An arginine on a helix near the N terminus stood out at the binding site of the target, a bacterial HigB family toxin of a type II toxin-antitoxin system. Beside it lay a patch of hydrophobic strand residues. The binder was a 120-residue nanobody, numbered here sequentially along its chain.

Target sequence: MKHSTTSRFWKCYDSLPVEIRTLADKNYDLLKSDSRHPSLHFKKVGKVWSVRIGIHHRAIAIEVDDGFLWMWIGLHSEYDKLIA

Starting nanobody: EVQLVESGGGLVQPGGSLTLSCAASGSTGLVPEMAWYRQAPGKKRELVAGILLIGLPIYMDSVKGRFTISRDNAKNSVYLQMNSLRAEDTAVYYCAAEYLENGNRVDTYWGQGTLVTVSS

Predicted complex (target, then binder):
């Protein structure tokens, strides 16, 4: 299962506090090794897939032929607007 | 080979409206983001608006509320509705598209540009 990232994802990532970037890196490594790990909450929500980054952040991907393309990371409050 | 063709530029009075269109052709690859940039004489090219495949728009502050970006994923086309145009919106507007191949970011492709002139 492949995980890829867009330029938009990295622009969003770069705007995050360092603590959240570190947690995102950790969760990305965990996602690659055990995508069903309970702390990730990796699940399909409508047309996108979502993962939890701590209490206040989420990341969003779309499913592609052989994996996932991560397109956005940010605050849960902004995530709620995107998936509404 | 990827080609981007812009249309819709022209001369318009302040307060007027224009719709820019851009169609991407020549590839069946995934297009995660399409965007409009602009470059005024003597200035650097700047992002005006971008939109993700999932429909998330991003705008520069000076155009929020006046410009609306949208895309048609079936046609790989992006549109910029520009309302309440001002003289400072005068620029060459460029369509850009990001293409991914085999899960890697491949390249950003650019159109040739379309001139928008806002003048009384």
């Amino acid at each position: 299962m492949k995980h890829s990232t867009t330029s938009r994802f990295w622009k969003c990532y770069d705007s995050l506090p360092v603590e959240i970037r570190t947690l995102a890196d950790k969760n990305y490594d965990l996602l690659k090794s055990d995508s069903r790990h309970p702390s990730l909450h990796f699940k399909k929500v409508g047309k996108v897939w979502s993962v939890r980054i701590g209490i206040h952040h989420r990341a969003i991907a779309i499913e592609v032929d052989d994996g996932f393309l991560w397109m956005w990371i940010g605050l849960h409050s902004e995530y709620d607007k995107l998936i509404a | 080979e990827v080609q981007l063709v812009e249309s819709g530029g022209g001369l318009v009075q302040p307060g007027g409206s224009l719709t820019l269109s851009c169609a991407a052709s020549g590839s069946t690859g995934l297009v995660p983001e399409m965007a409009w940039y602009r470059q005024a004489p003597g200035k650097k090219r700047e992002l005006v608006a971008g939109i993700l495949l999932i429909g998330l728009p991003i705008y520069m502050d000076s155009v929020k509320g006046r410009f609306t970006i949208s895309r048609d994923n079936a046609k790989n086309s992006v549109y910029l509705q520009m309302n309440s145009l001002r003289a400072e919106d005068t620029a060459v507007y460029y369509c850009a598209a990001e293409y991914l191949e085999n899960g890697n970011r491949v390249d950003t492709y650019w159109g040739q540009g379309t001139l928008v002139t806002v003048s009384s």

In the starting model, that arginine, R8, formed a salt bridge with binder E33. Each variant was compared with the reference, meaning the best design up to that point. All structures and binding effects were computed, and would need to be confirmed by experiment.

Owing to L30→R in CDR1, the predicted complex weakened sharply. The leucine had grazed target I62 and V64, whereas the arginine variant could not be placed reliably. A charge probably suited this hydrophobic edge poorly.

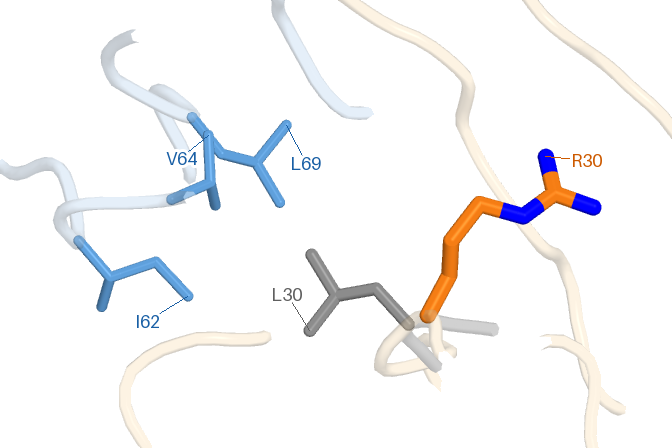
L30→R laid onto the earlier pose near target I62, V64 and L69, with the old side chain gray, the new one orange and target residues blue. In every panel, a dashed line is a polar contact in that particular model; the text counts only contacts that most of the models share.

L56→F in CDR2 with N102→R in CDR3 was predicted to favor binding, and both were carried forward. The phenylalanine kept the leucine's contact with target L82 and added W72, while binder I54 also reached L82. Position 102 lost its light touch on target K2. Broader hydrophobic packing was a plausible cause, though the pair did not separate the swaps.

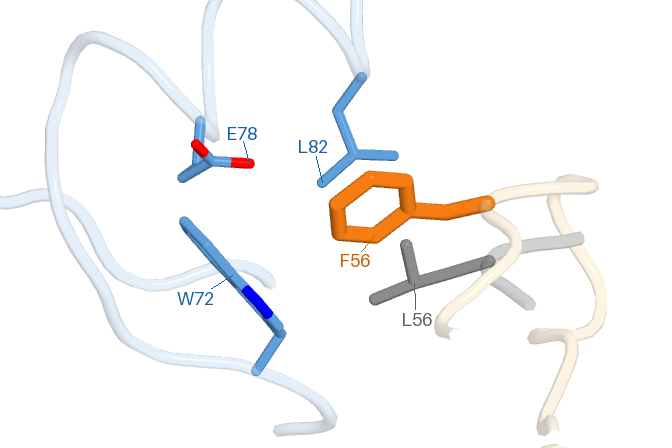
L56→F beside target W72, E78 and L82.

Grafting E98→S and L100→W onto the reference's CDR3 greatly loosened its modelled grip. E98 had hydrogen-bonded to the backbone and side chain of target S7, and L100 had rested against target V64 and L69. No dependable arrangement emerged for the variant, so lost bonds, tryptophan's bulk or both could have been responsible.

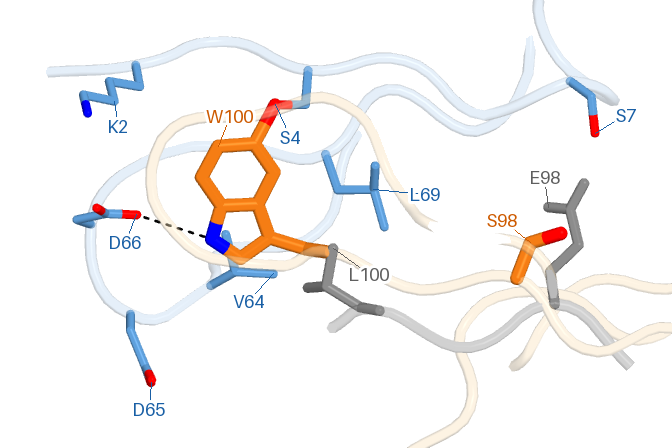
L100→W and E98→S near target S7, V64 and L69.

According to the prediction, the variant with I58→W in CDR2 and E98→T bound far worse than the reference. I58 had lain against target R8, and the new binding geometry was uncertain. Threonine may have been too short to reach target S7, or tryptophan too large beside R8.

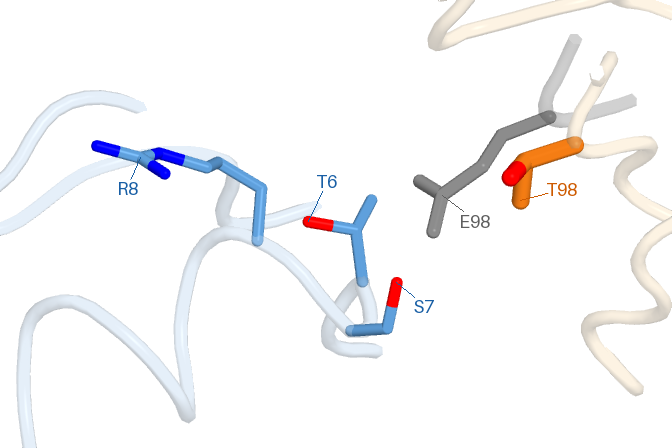
E98→T near target T6, S7 and R8.

The P32→F variant, set against the reference, was a much weaker predicted binder. This CDR1 proline had sat against target L69, and without it the model found no convincing fit. Phenylalanine may have crowded the contact or altered a loop shape that proline had restrained.

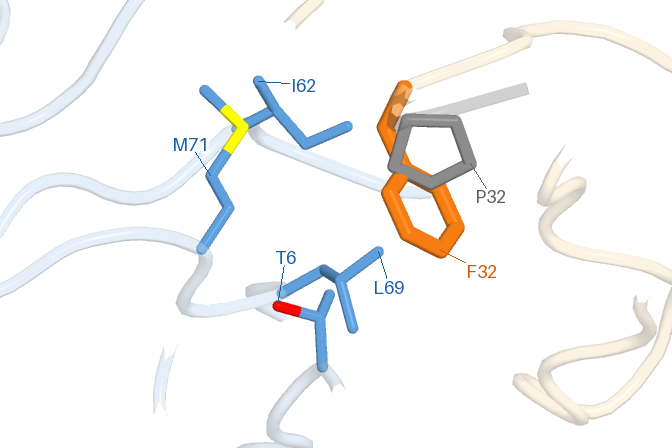
P32→F among target T6, I62, L69 and M71.

On this prediction, E33→D in CDR1 with I58→D left binding about the same, and the reference was retained. D33 preserved the salt bridge to target R8, while D58 only brushed that arginine. Binder L47 gained contact with target K11, but binder I54 and L100 parted from target L82 and L69, respectively. Gains and losses may have cancelled.

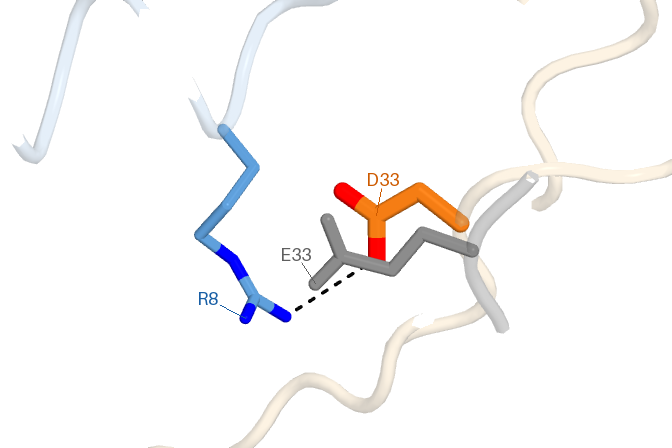
E33→D beside target R8.

Owing to L53→I in CDR2, the modelled complex strengthened, and this variant became the reference. Leucine had skimmed target I62, and isoleucine skimmed both I62 and M71. Such faint contacts did not clearly explain the gain.

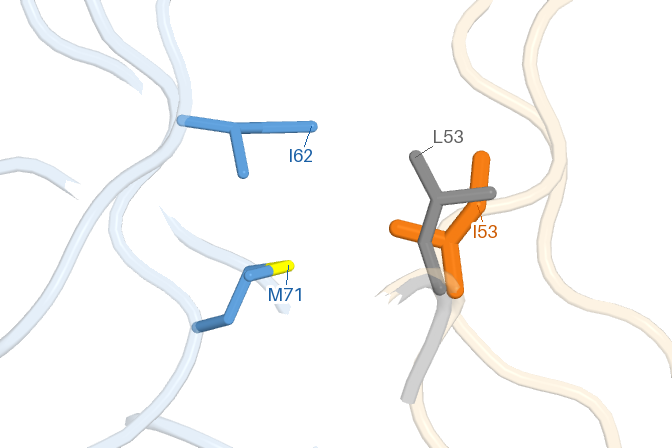
L53→I near target I62 and M71.

E98→S with T108→N in CDR3 was computed to be strongly unfavorable for binding. Neither new residue held a lasting target contact, so the glutamate's hydrogen bonds to target S7 disappeared along with the threonine's light touch there. Binder L52 settled onto target M71, but the missing bonds probably mattered more.

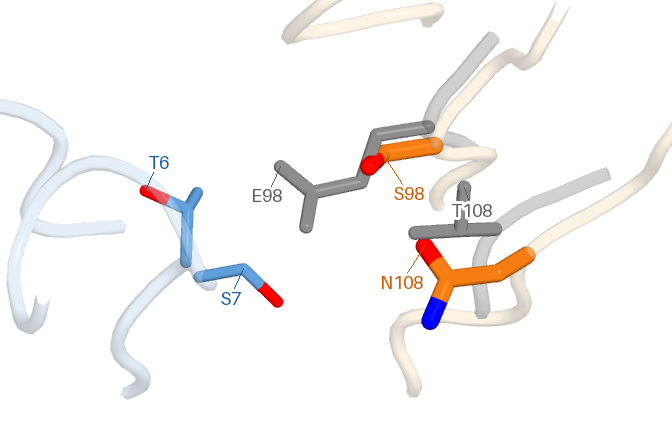
E98→S and T108→N near target T6 and S7.

Introducing L52→I in CDR2 and L100→I loosened the reference's predicted grip considerably. I52 pressed on target R8 and M71, which leucine had only grazed, and position 100 shifted from target V64 to L69. The contacts gave no clear reason for so large a loss.

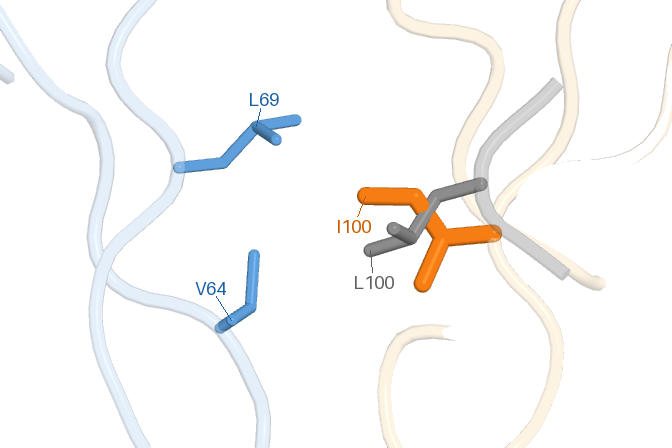
L100→I beside target V64 and L69.

According to the prediction, the CDR2 variant with I54→F and I58→E bound worse than the reference. F54 kept target V48 and M71 but exchanged L82 for I60 and I62, and E58 added salt bridges to target R8 and K11. The added contacts did not explain the decline, although the ring may have fitted less well than isoleucine.

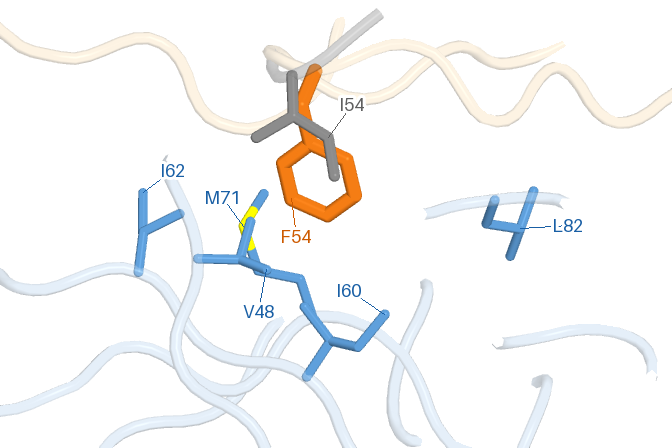
I54→F among target V48, I60, I62, M71 and L82.

The I54→N variant, compared with the reference, was a far weaker binder in the model. Isoleucine had nestled among target V48, M71 and L82, and the variant had no trustworthy placement. A polar amide would probably have shed water there without finding hydrogen-bond partners.

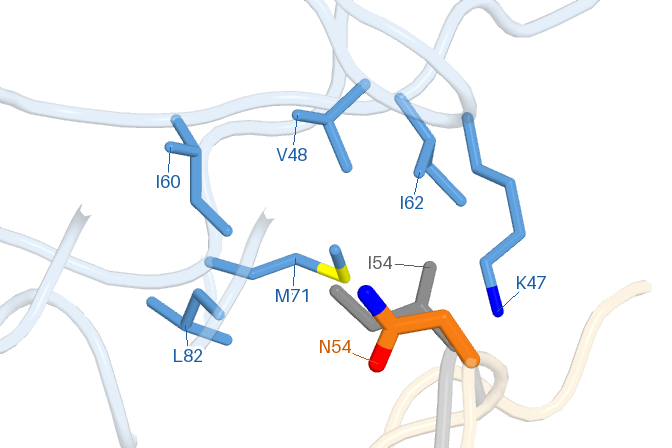
I54→N laid onto the earlier pose near target V48, M71 and L82.

On this prediction, L30→F with F56→L made binding much weaker. F30 leaned on target I62 more firmly than leucine had, and L56 still met target L82. However, binder I54 lost target V48 and M71, suggesting that the pair had disturbed the central hydrophobic contact.

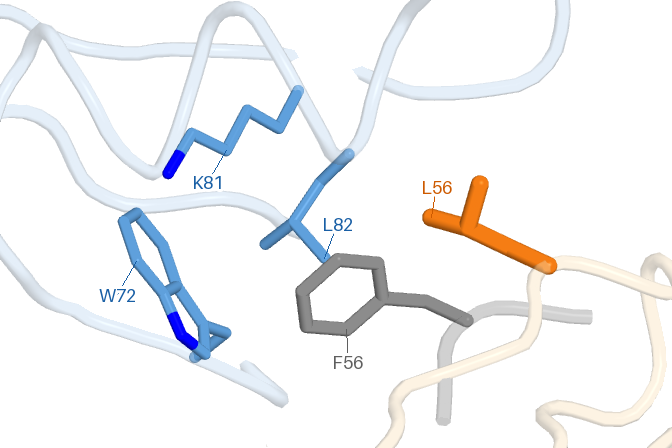
F56→L beside target W72, K81 and L82.

Owing to L30→F and L52→S, the computed complex weakened markedly. F30 again lay against target I62, while S52 kept faint contacts with target R8 and M71 but not L82. Binder E33 and F56 gained contacts, including a backbone hydrogen bond from F56 to R8. Binder I54 again lost M71, which may have outweighed them.

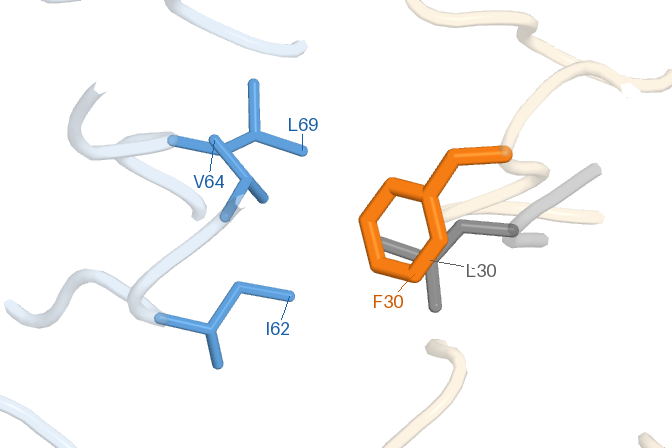
L30→F near target I62, V64 and L69.

F56→L alone was unfavorable for predicted binding. Both side chains contacted target L82, and binder N104 gained packing against target S4, so the contacts offered little explanation. The broader ring presumably covered the surface better. The loss was smaller than when L30→F accompanied this swap, implying that F30 carried its own cost.

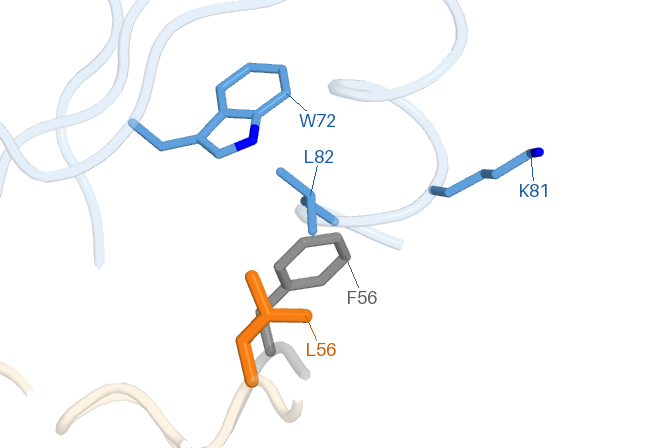
F56→L with target W72, K81 and L82.

Grafting N104→L and D107→S onto CDR3 improved the modelled grip, and both entered the reference. L104 kept the backbone hydrogen bond to target S4 and traded asparagine's hydrogen bond with target D66 for packing against K2, S4 and D66. Position 107 had no stable target contact before or after. The new packing was a likely contributor, but removing the aspartate's charge may also have helped.

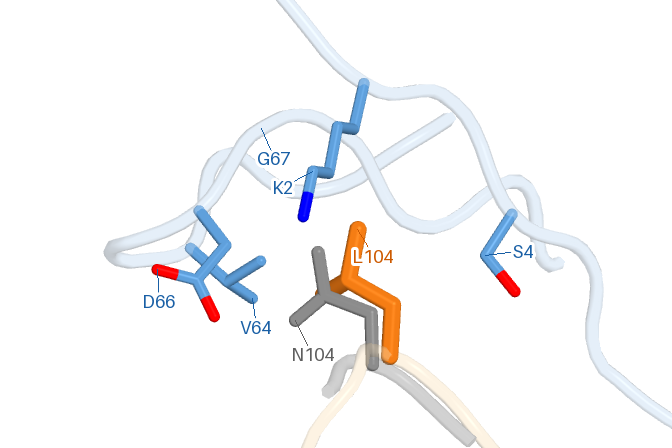
N104→L near target K2, S4 and D66.

According to the prediction, the CDR3 variant with V106→Y and T108→Q bound far worse than the reference. Valine had skimmed target T5, T6, S7 and L69, whereas tyrosine rested on L69 alone, and Q108 no longer touched S7. Binder L100 lost target V64, and binder L104 lost its bond to S4 and its packing against D66. The larger side chains may have displaced the loop.

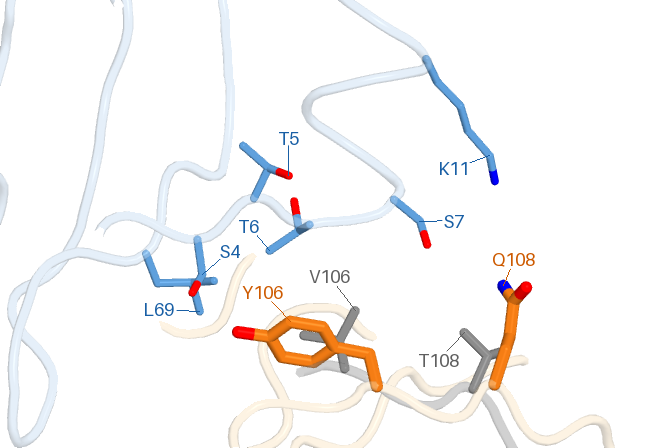
V106→Y and T108→Q near target T5, T6, S7 and L69.

The E33→D variant, set against the reference, was a much weaker predicted binder. The salt bridge to target R8 survived, and binder Y37, L47 and L52 gained contacts with target R8 or K11, leaving the loss unexplained. The same swap had been tolerated alongside I58→D in an earlier reference, so its effect apparently depended on context.

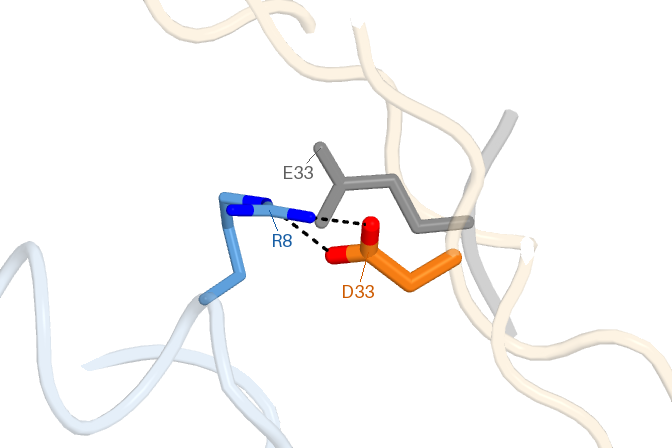
E33→D with target R8.

On this prediction, I54→F alone made binding far weaker. The ring kept target V48 but left M71 and L82 for K47 and I62. As in its earlier pairing with I58→E, phenylalanine failed to reproduce isoleucine's contacts, suggesting that shape mattered here as well as hydrophobicity.

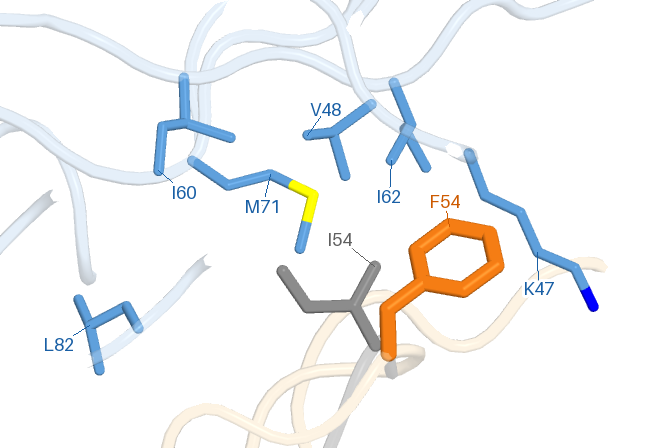
I54→F among target K47, V48, I62, M71 and L82.

The best design overall carried L53→I, L56→F, N102→R, N104→L and D107→S. It was predicted to bind far better than the start, with a confidently modelled interface.

Final nanobody: EVQLVESGGGLVQPGGSLTLSCAASGSTGLVPEMAWYRQAPGKKRELVAGILIIGFPIYMDSVKGRFTISRDNAKNSVYLQMNSLRAEDTAVYYCAAEYLERGLRVSTYWGQGTLVTVSS

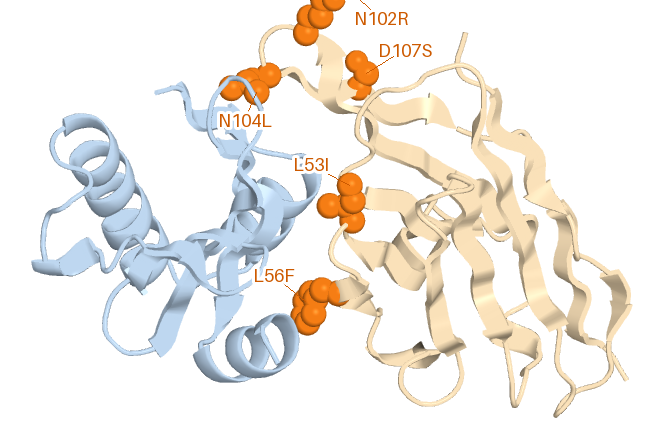
The whole final complex, with the target pale blue, the binder pale orange and side chains that differ from the start as orange spheres.

Overall, the predictions favored closely fitted hydrophobic side chains flanked by polar anchors. In CDR2, they preferred isoleucine at 54 against target V48, M71 and L82, an aromatic ring at 56 against W72 and L82, and isoleucine at 53, with L52 retained against target M71. Compact P32 and aliphatic L100 covered target L69, the latter also reaching V64. Leucine at 104, introduced with S107, lay against target K2, S4 and D66. The anchors were glutamates at 33, for the salt bridge to target R8, and at 98, for hydrogen bonds to S7. Binder I58 against R8 and a hydrogen bond from framework Y37 to target K11 completed the interface.

The predictions disfavored arginine or phenylalanine at binder position 30, phenylalanine at 32, and a polar or aromatic residue at 54. Shortening E33 was risky, and every variant that shortened E98, replaced L52 or L100, or enlarged V106 fared poorly, although those swaps came only in pairs. Extra contacts alone did not ensure stronger predicted binding, particularly when I54 lost part of its hydrophobic seat.